User: A lysine stands out among the valines on one helix of my target, a DUF2505 family protein from Acidimicrobiales bacterium.

The target sequence is MRFELTSQLALPPDEVVACYTDPDFYARLDGLPNVGEPRVLDRTERGDTVTMRVHYRFTRVLSAGVAKVVDPAKISWVEETEWDRTTCSARSILLPDNYADRFSASAQRLHTAADGGTLRRISGEVRVRFPVVGGKVERAVVEGLEEYLRAEAERVTA

The starting minibinder is GAEEFMELVERLIREYDVDPDDVFNFFLFGNEEVIESYVGPELVERLRREIDALSAEEFMRFMRMFMEFMERYEEERRRRERQ

The predicted pose of the binder on its target:
Amino acid sequence: MRFELTSQLALPPDEVVACYTDPDFYARLDGLPNVGEPRVLDRTERGDTVTMRVHYRFTRVLSAGVAKVVDPAKISWVEETEWDRTTCSARSILLPDNYADRFSASAQRLHTAADGGTLRRISGEVRVRFPVVGGKVERAVVEGLEEYLRAEAERVTA
Amino acid sequence: GAEEFMELVERLIREYDVDPDDVFNFFLFGNEEVIESYVGPELVERLRREIDALSAEEFMRFMRMFMEFMERYEEERRRRERQ
Repeated sequence: MRFELTSQLALPPDEVVACYTDPDFYARLDGLPNVGEPRVLDRTERGDTVTMRVHYRFTRVLSAGVAKVVDPAKISWVEETEWDRTTCSARSILLPDNYADRFSASAQRLHTAADGGTLRRISGEVRVRFPVVGGKVERAVVEGLEEYLRAEAERVTA
Repeated sequence: GAEEFMELVERLIREYDVDPDDVFNFFLFGNEEVIESYVGPELVERLRREIDALSAEEFMRFMRMFMEFMERYEEERRRRERQ
């Protein structure tokens, strides 16, 4: 399932990129819905490109029925994001710790100056590979991701 | 089994006019309060017990049948809205 989300951020584009490429920023992402426990694994800088690898856990409660099929404690991933400081853009992929044959996701982020801050446009794709039920589950995952991303946007401050 | 549980769920949706999306969210995330507001606490408890009794394979077979039902139900609703 493809998705697109637009958010207004308080900081100008270069400062938004500085936030996301600062390991200390991720400590401010506590108490957000559906996704949590951020842990910066790596920061690699090559010229105007900074690659961040941040580990996350799925934190939403799953039903007893779904828990028969998927262990919620195993739903975790590394988000690998390549930031381009010259364009203030990024691309990312999710690298699941488990269930990699069932889940994949990628996204792009565009940051443009607007209203003294940034207009952030995120576009991406989520795939959930279960026969018949995958499309509805994809929609639920996308809605949960959008909820997280809207709340996360409010944490991008000075 | 999965077939008997699907029959129960379909009857509850039609009898109590439950939004099938709320039912899907219950089976995915366990939002019992929303379903309880439609059908009351006794039927929510029955639903929970019947889910607990299903194997993983039976639960997945039920979910496949439920998704097929949702498609049929949405088509029925569209036809009624055009009339």

What surrounds that lysine?

Advisor: The target's Lys136 lies near Val132, Val133, Val137 and Ala140. The site also includes a loop from Arg60 to Ser63 and a helix carrying Lys68. All structures and verdicts here come from computation, with no affinity measured. Each variant mutates the best binder so far, called the template.

User: Would swapping the template for a variant with valine in place of Leu28 and glutamate in place of Arg64 improve our hit?

Advisor: No, it's predicted to be a lateral change. Valine, in binder helix 2, keeps the main-chain pairing with the target's Ser63, loses another hydrogen bond there and touches Val66. Position 64, in helix 5, rests on the target's Val132 with either charge.

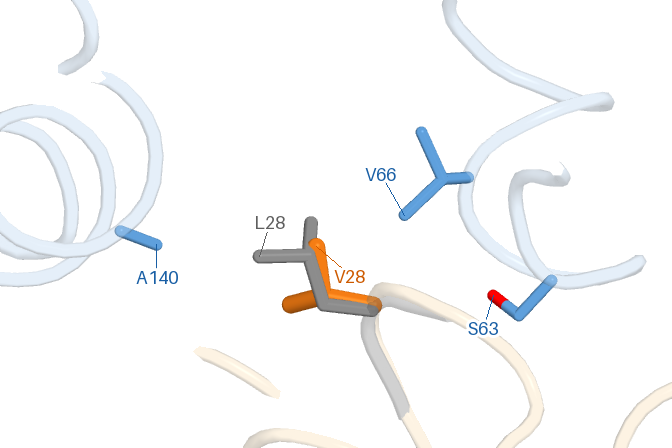
Valine in place of Leu28 near Ser63 and Val66, with the old side chain gray, the new orange and target residues blue. Throughout, dashed lines are the polar contacts of just the one model drawn; the text follows the consensus of the predictions, so the two can differ.

User: Would glutamate in place of Asp52 and threonine in place of Ser55 tighten or loosen the grip?

Advisor: Neither, by prediction. Position 52, in helix 4, bonds to the target's Lys68 through its backbone, which a longer side chain can preserve. Loop position 55 only grazes that lysine either way.

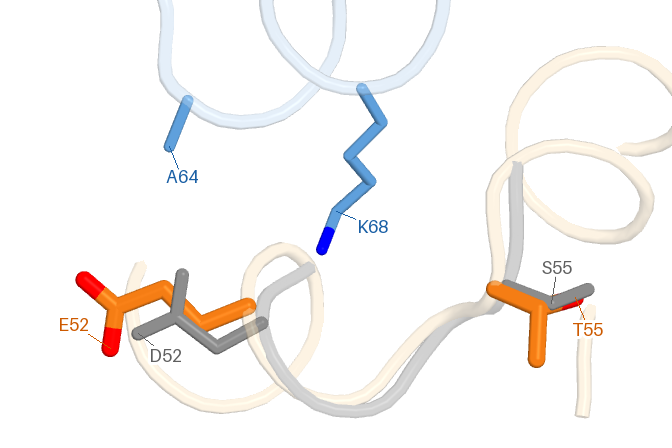
Glutamate in place of Asp52 and threonine in place of Ser55, with the target's Ala64 and Lys68.

User: Tell me what valine in place of Leu28 with threonine in place of Ser55 does to affinity.

Advisor: It leaves predicted affinity about unchanged. Valine retains the bonding to the target's Ser63 and reaches Val66, while threonine stays peripheral.

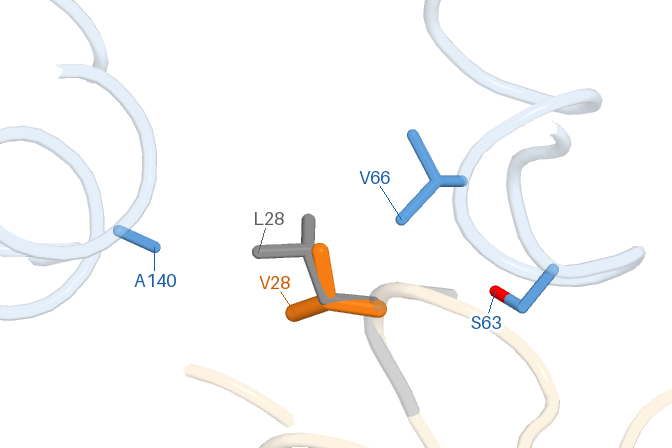
Valine in place of Leu28, with the target's Ser63, Val66 and Ala140.

User: Would alanine in place of Asp21 and tyrosine in place of Phe29 improve our hit?

Advisor: No, a large predicted setback. Both lie in helix 2. Alanine has no charge, so the salt bridge to the target's Lys136 disappears. Tyrosine still packs against Arg60 and Leu62 but leaves Ala140, perhaps because its hydroxyl suits that nonpolar spot poorly. Either loss could be responsible.

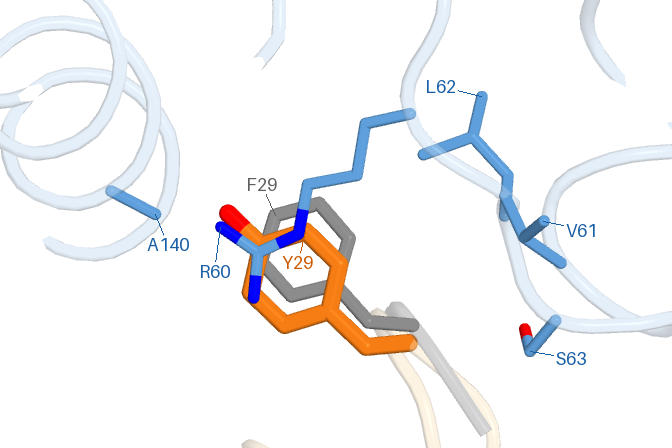
Tyrosine in place of Phe29, with the target's Arg60, Leu62 and Ala140.

User: Would tryptophan in place of Phe24 and leucine in place of Phe59 tighten or loosen the grip?

Advisor: Loosen it sharply, the model says. Tryptophan, in helix 2, keeps the target's Lys136 and Val137 and adds Val133. Leucine, in helix 5, stays on Gly65 but trades Val66 for Val69. A flat ring may cover the exposed backbone at glycine better, or tryptophan may be too bulky.

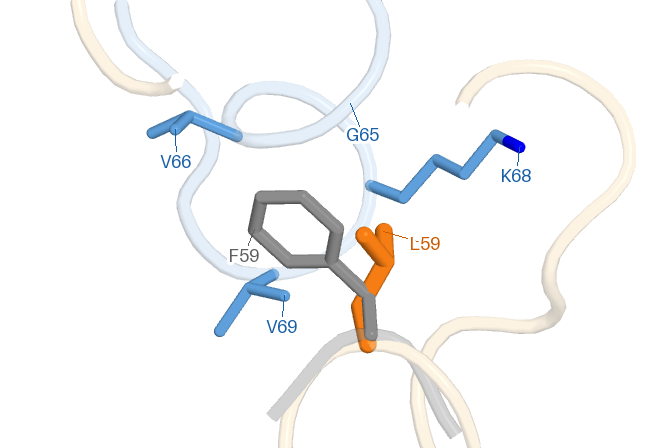
Leucine in place of Phe59, with the target's Gly65, Val66 and Val69.

User: What do tyrosine in place of Asn25 and glutamate in place of Arg64 do to affinity?

Advisor: They raise predicted affinity, and this variant becomes the template. Asn25, in helix 2, has no steady contact, whereas tyrosine lays its ring on the target's Ala140 and hydrogen bonds to Glu143. Glutamate stays on Val132. The new contacts suggest tyrosine helps, though glutamate may contribute.

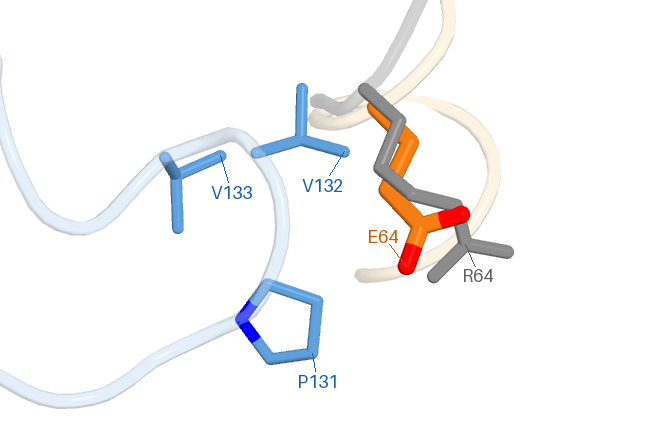
Glutamate in place of Arg64, with the target's Pro131, Val132 and Val133.

User: Would leucine in place of Phe5 and valine in place of Leu28 improve on that template?

Advisor: No, the predicted move is sideways. Position 5, in helix 1, makes no lasting target contact with either side chain, and valine preserves the backbone bonds to the target's Ser63.

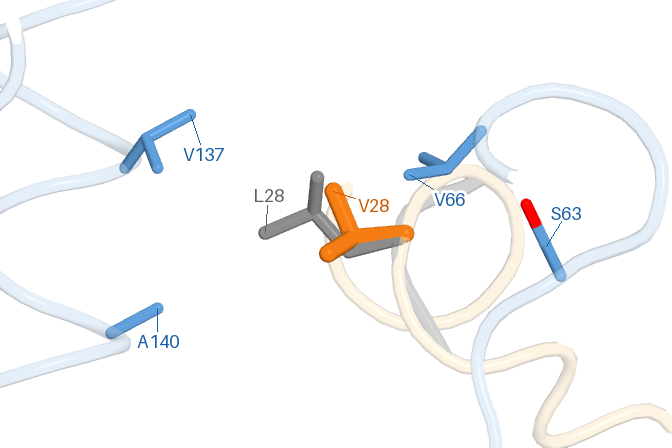
Valine in place of Leu28, with the target's Ser63, Val66, Val137 and Ala140.

User: Would tyrosine in place of Phe24 and methionine in place of Ile51 tighten or loosen the grip?

Advisor: They are expected to loosen it greatly. Tyrosine keeps the packing on the target's Lys136 and Val137 and adds a hydrogen bond to Val137's backbone. Methionine, in helix 4, keeps a backbone bond to Lys68 and gains Ser63 and Gly65. These added contacts don't explain the decline.

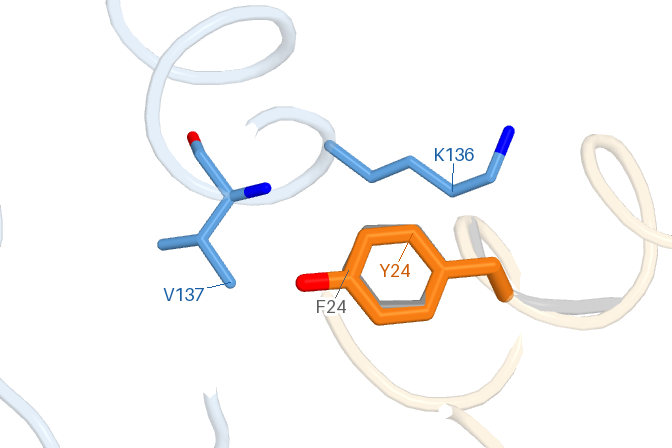
Tyrosine in place of Phe24, with the target's Lys136 and Val137.

User: Tell me what threonine in place of Ser55 and glycine in place of Ala56 do to affinity.

Advisor: They raise it in the prediction, giving a new template. Ala56, in helix 5, packs against the target's Lys68, while glycine only brushes Lys68 and Val69. Threonine remains marginal, and the binder's Ile51 loses its bond to Lys68. The contacts offer no clear reason, though removing a methyl group might let the helices settle differently.

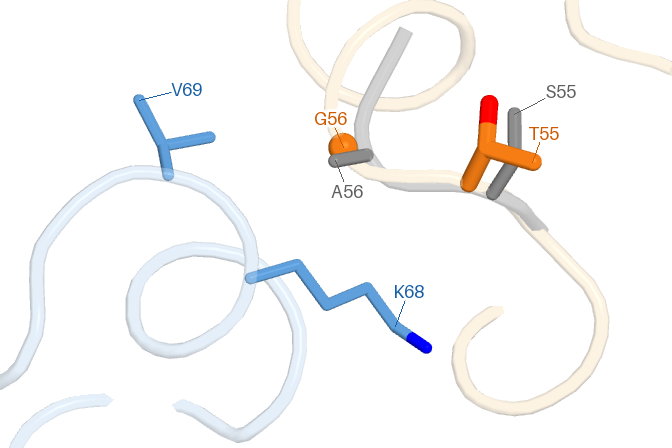
Threonine in place of Ser55 and glycine in place of Ala56, with the target's Lys68 and Val69.

User: Would swapping in valine in place of Leu28 and alanine in place of Gly30 improve our hit?

Advisor: No, that's a major computed setback. Valine keeps its pairing with the target's Ser63 and touches Val66. Gly30, in a loop, hardly meets Ser63, but alanine presses against it. The methyl may crowd the serine or restrict the turn, although valine could also suit this template less.

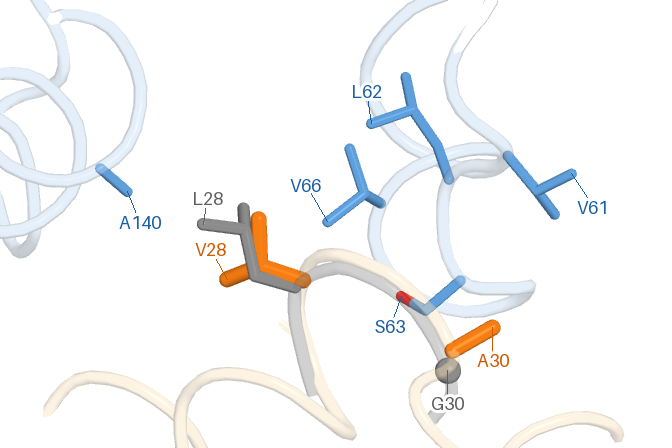
Valine in place of Leu28 and alanine in place of Gly30, with the target's Leu62, Ser63 and Val66.

User: Would valine in place of Leu28 and aspartate in place of Asn31 tighten or loosen the grip?

Advisor: Loosen it, as modelled. Valine still bonds to the target's Ser63. Loop residue Asn31 has no steady contact, and aspartate merely skims Arg60, forming no salt bridge despite their opposite charges. The cause of the drop is unclear.

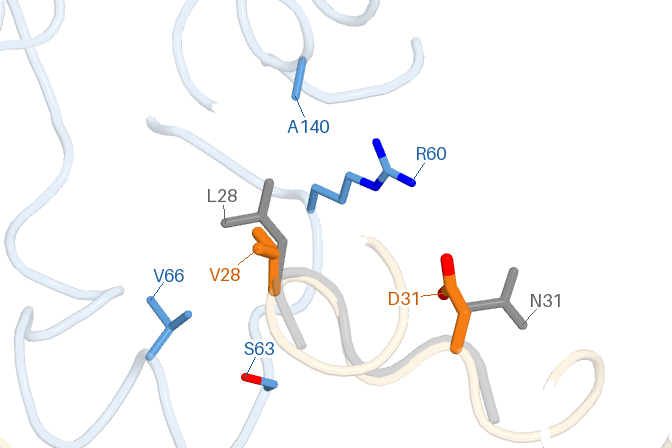
Valine in place of Leu28 and aspartate in place of Asn31, with the target's Arg60 and Ser63.

User: What do tyrosine in place of Phe24 and lysine in place of Leu28 do to affinity?

Advisor: They lower predicted affinity steeply, leaving no reliable binding arrangement. In the template, Phe24 rests on the target's Lys136 and Val137, and Leu28 pairs with Ser63. Adding a hydroxyl and a charge beside this largely nonpolar surface is plausibly costly.

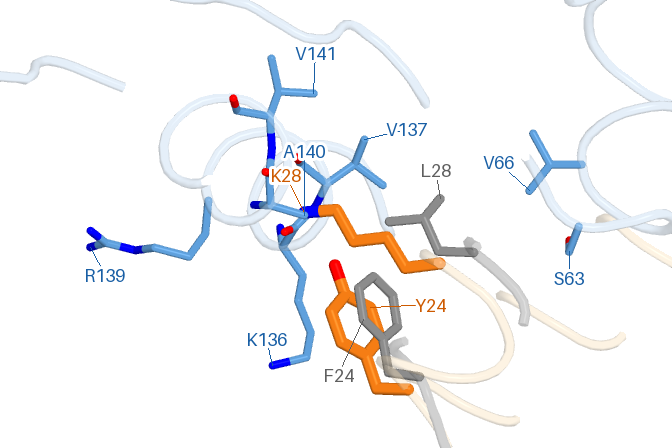
Tyrosine in place of Phe24 and lysine in place of Leu28, laid onto the template's pose near the target's Ser63, Val66, Lys136 and Val137.

User: Would valine in place of Leu28 and arginine in place of Glu64 improve our hit?

Advisor: No, the model sees a severe setback. Valine holds the target's Ser63 and arginine still packs on Val132, so those contacts don't explain it. Glutamate may matter more than its packing suggests, but valine accompanies every decline on this template so far except the lysine variant, so neither mutation can be singled out.

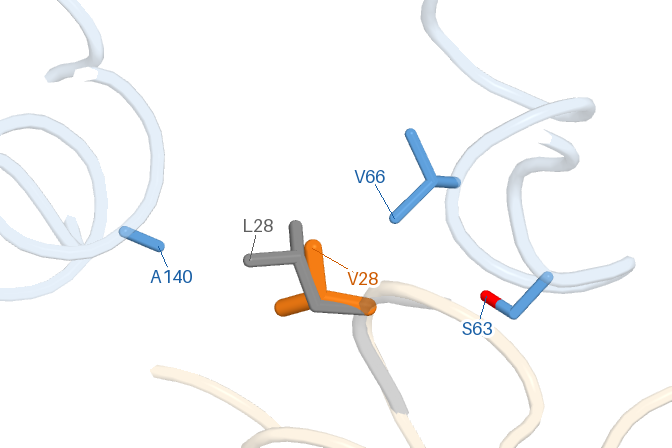
Valine in place of Leu28, with the target's Ser63, Val66 and Ala140.

User: Would phenylalanine in place of both Tyr25 and Ile51 tighten or loosen the grip?

Advisor: Loosen it considerably, by prediction. Position 25 keeps the target's Ala140 but, lacking a hydroxyl, cannot bond to Glu143. The ring at 51 shifts from Ala64 to Ser63 and Gly65, and the binder's Phe24 loses Val137. Both the missing bond and the extra bulk are plausible causes.

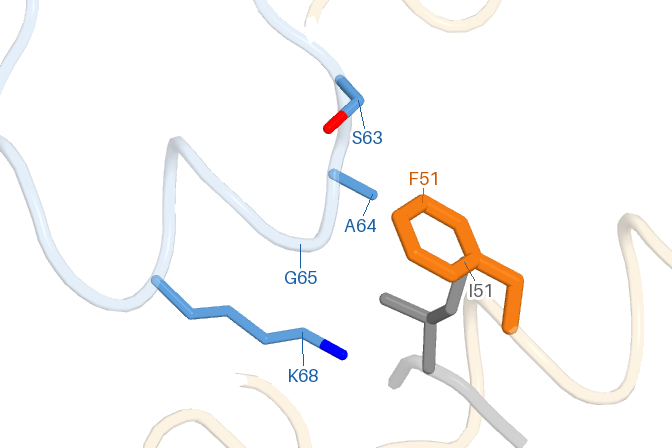
Phenylalanine in place of Ile51, with the target's Ser63, Ala64 and Gly65.

User: Tell me what isoleucine in place of Phe27 and tyrosine in place of Gly56 do to affinity.

Advisor: They lower computed affinity a great deal. Isoleucine, in helix 2, retains the backbone bond to the target's Ser63. Tyrosine packs on Val69, while the binder's Met60 loses Val69 and Met67 loses Val132. That suggests the large ring may displace helix 5.

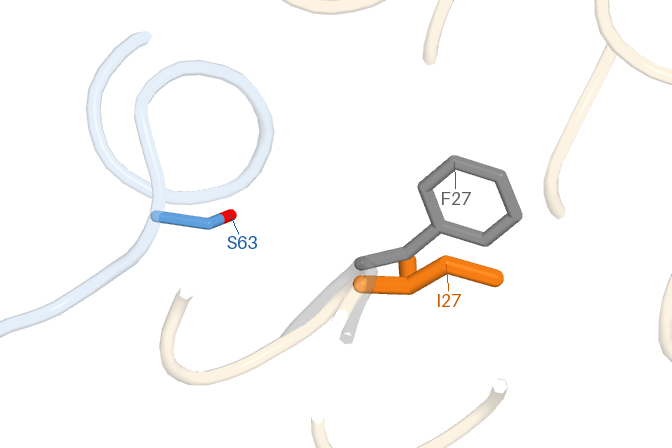
Isoleucine in place of Phe27, with the target's Ser63.

User: Would tryptophan in place of Phe29 and phenylalanine in place of Gly56 improve our hit?

Advisor: No, a large setback is predicted. Tryptophan keeps the target's Arg60, Leu62 and Ala140 and adds Phe58. The ring at 56 packs on Lys68 and Val69, and the binder's Phe59 moves off Val66 toward them. Bulk at 56 again coincides with rearranged packing, though tryptophan may share the blame.

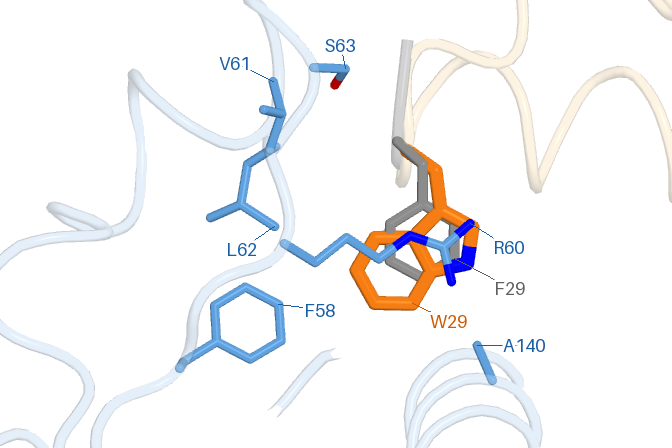
Tryptophan in place of Phe29, with the target's Phe58, Arg60, Leu62 and Ala140.

User: Would tyrosine in place of Phe24 and alanine in place of Leu28 tighten or loosen the grip?

Advisor: Loosen it drastically in the model, which cannot place the binder with confidence. Neither the packing on the target's Lys136 and Val137 nor the Ser63 pairing can be counted on. Tyrosine at 24 does keep a pose alongside leucine in an earlier template, so position 28 may need some hydrophobic bulk.

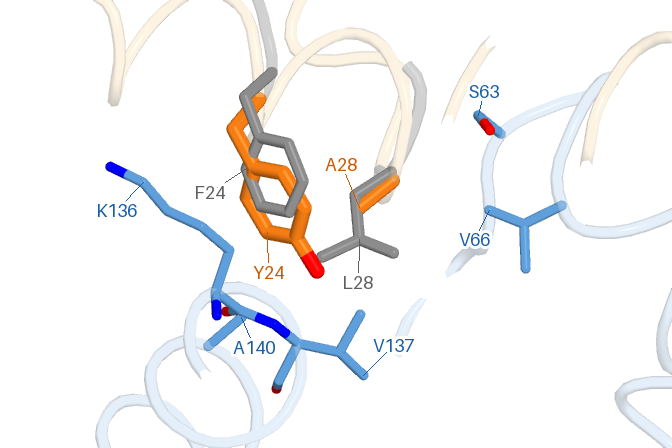
Tyrosine in place of Phe24 and alanine in place of Leu28, with the target's Ser63, Val66, Lys136 and Val137.

User: What do phenylalanine in place of Leu54 and leucine in place of Met67 do to affinity?

Advisor: They lower expected affinity. Loop position 54 keeps its backbone bond to the target's Lys68. Met67, in helix 5, spans Val132, Val133 and Lys136, but the shorter, branched leucine misses Val132, which may account for the decline.

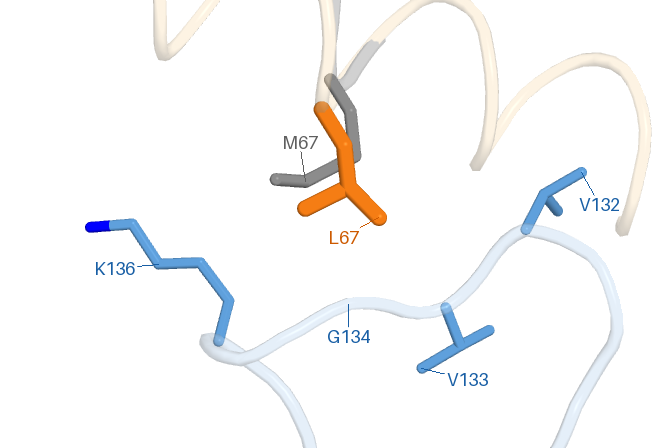
Leucine in place of Met67, with the target's Val132, Val133 and Lys136.

User: Which design comes out best overall?

Advisor: The template carrying Tyr25, Thr55, Gly56 and Glu64, which ranks above the start and has a confidently predicted interface.

Its sequence is GAEEFMELVERLIREYDVDPDDVFYFFLFGNEEVIESYVGPELVERLRREIDALTGEEFMRFMEMFMEFMERYEEERRRRERQ

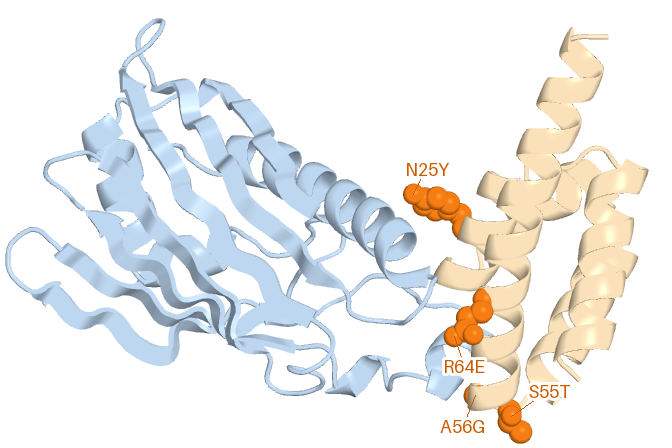
The final complex, with the target pale blue, the binder pale orange and side chains differing from the start as orange spheres.

User: What does this target want from a binder?

Advisor: The predictions favor surrounding the target's Lys136 with an acid at binder position 21, phenylalanine at 24 and flexible methionines at 67 and 70. They favor tyrosine at 25 for the target's Ala140 and Glu143, phenylalanine at 29 against Arg60 and Leu62, and phenylalanine at 59 over Gly65 and Val66. Binder Met60 and Glu64 cover the target's Val69, Phe130 and Val132. Backbone bonds run from binder positions 27 and 28 to Ser63, with leucine the safest choice at 28, and from 52 and 54 to Lys68.

Because the mutations come in pairs, individual preferences remain inferences. Still, the predictions favor glycine at 30 and 56, and argue against enlarging 24, 29 or 51, putting rings at 56, or placing lysine or alanine at 28.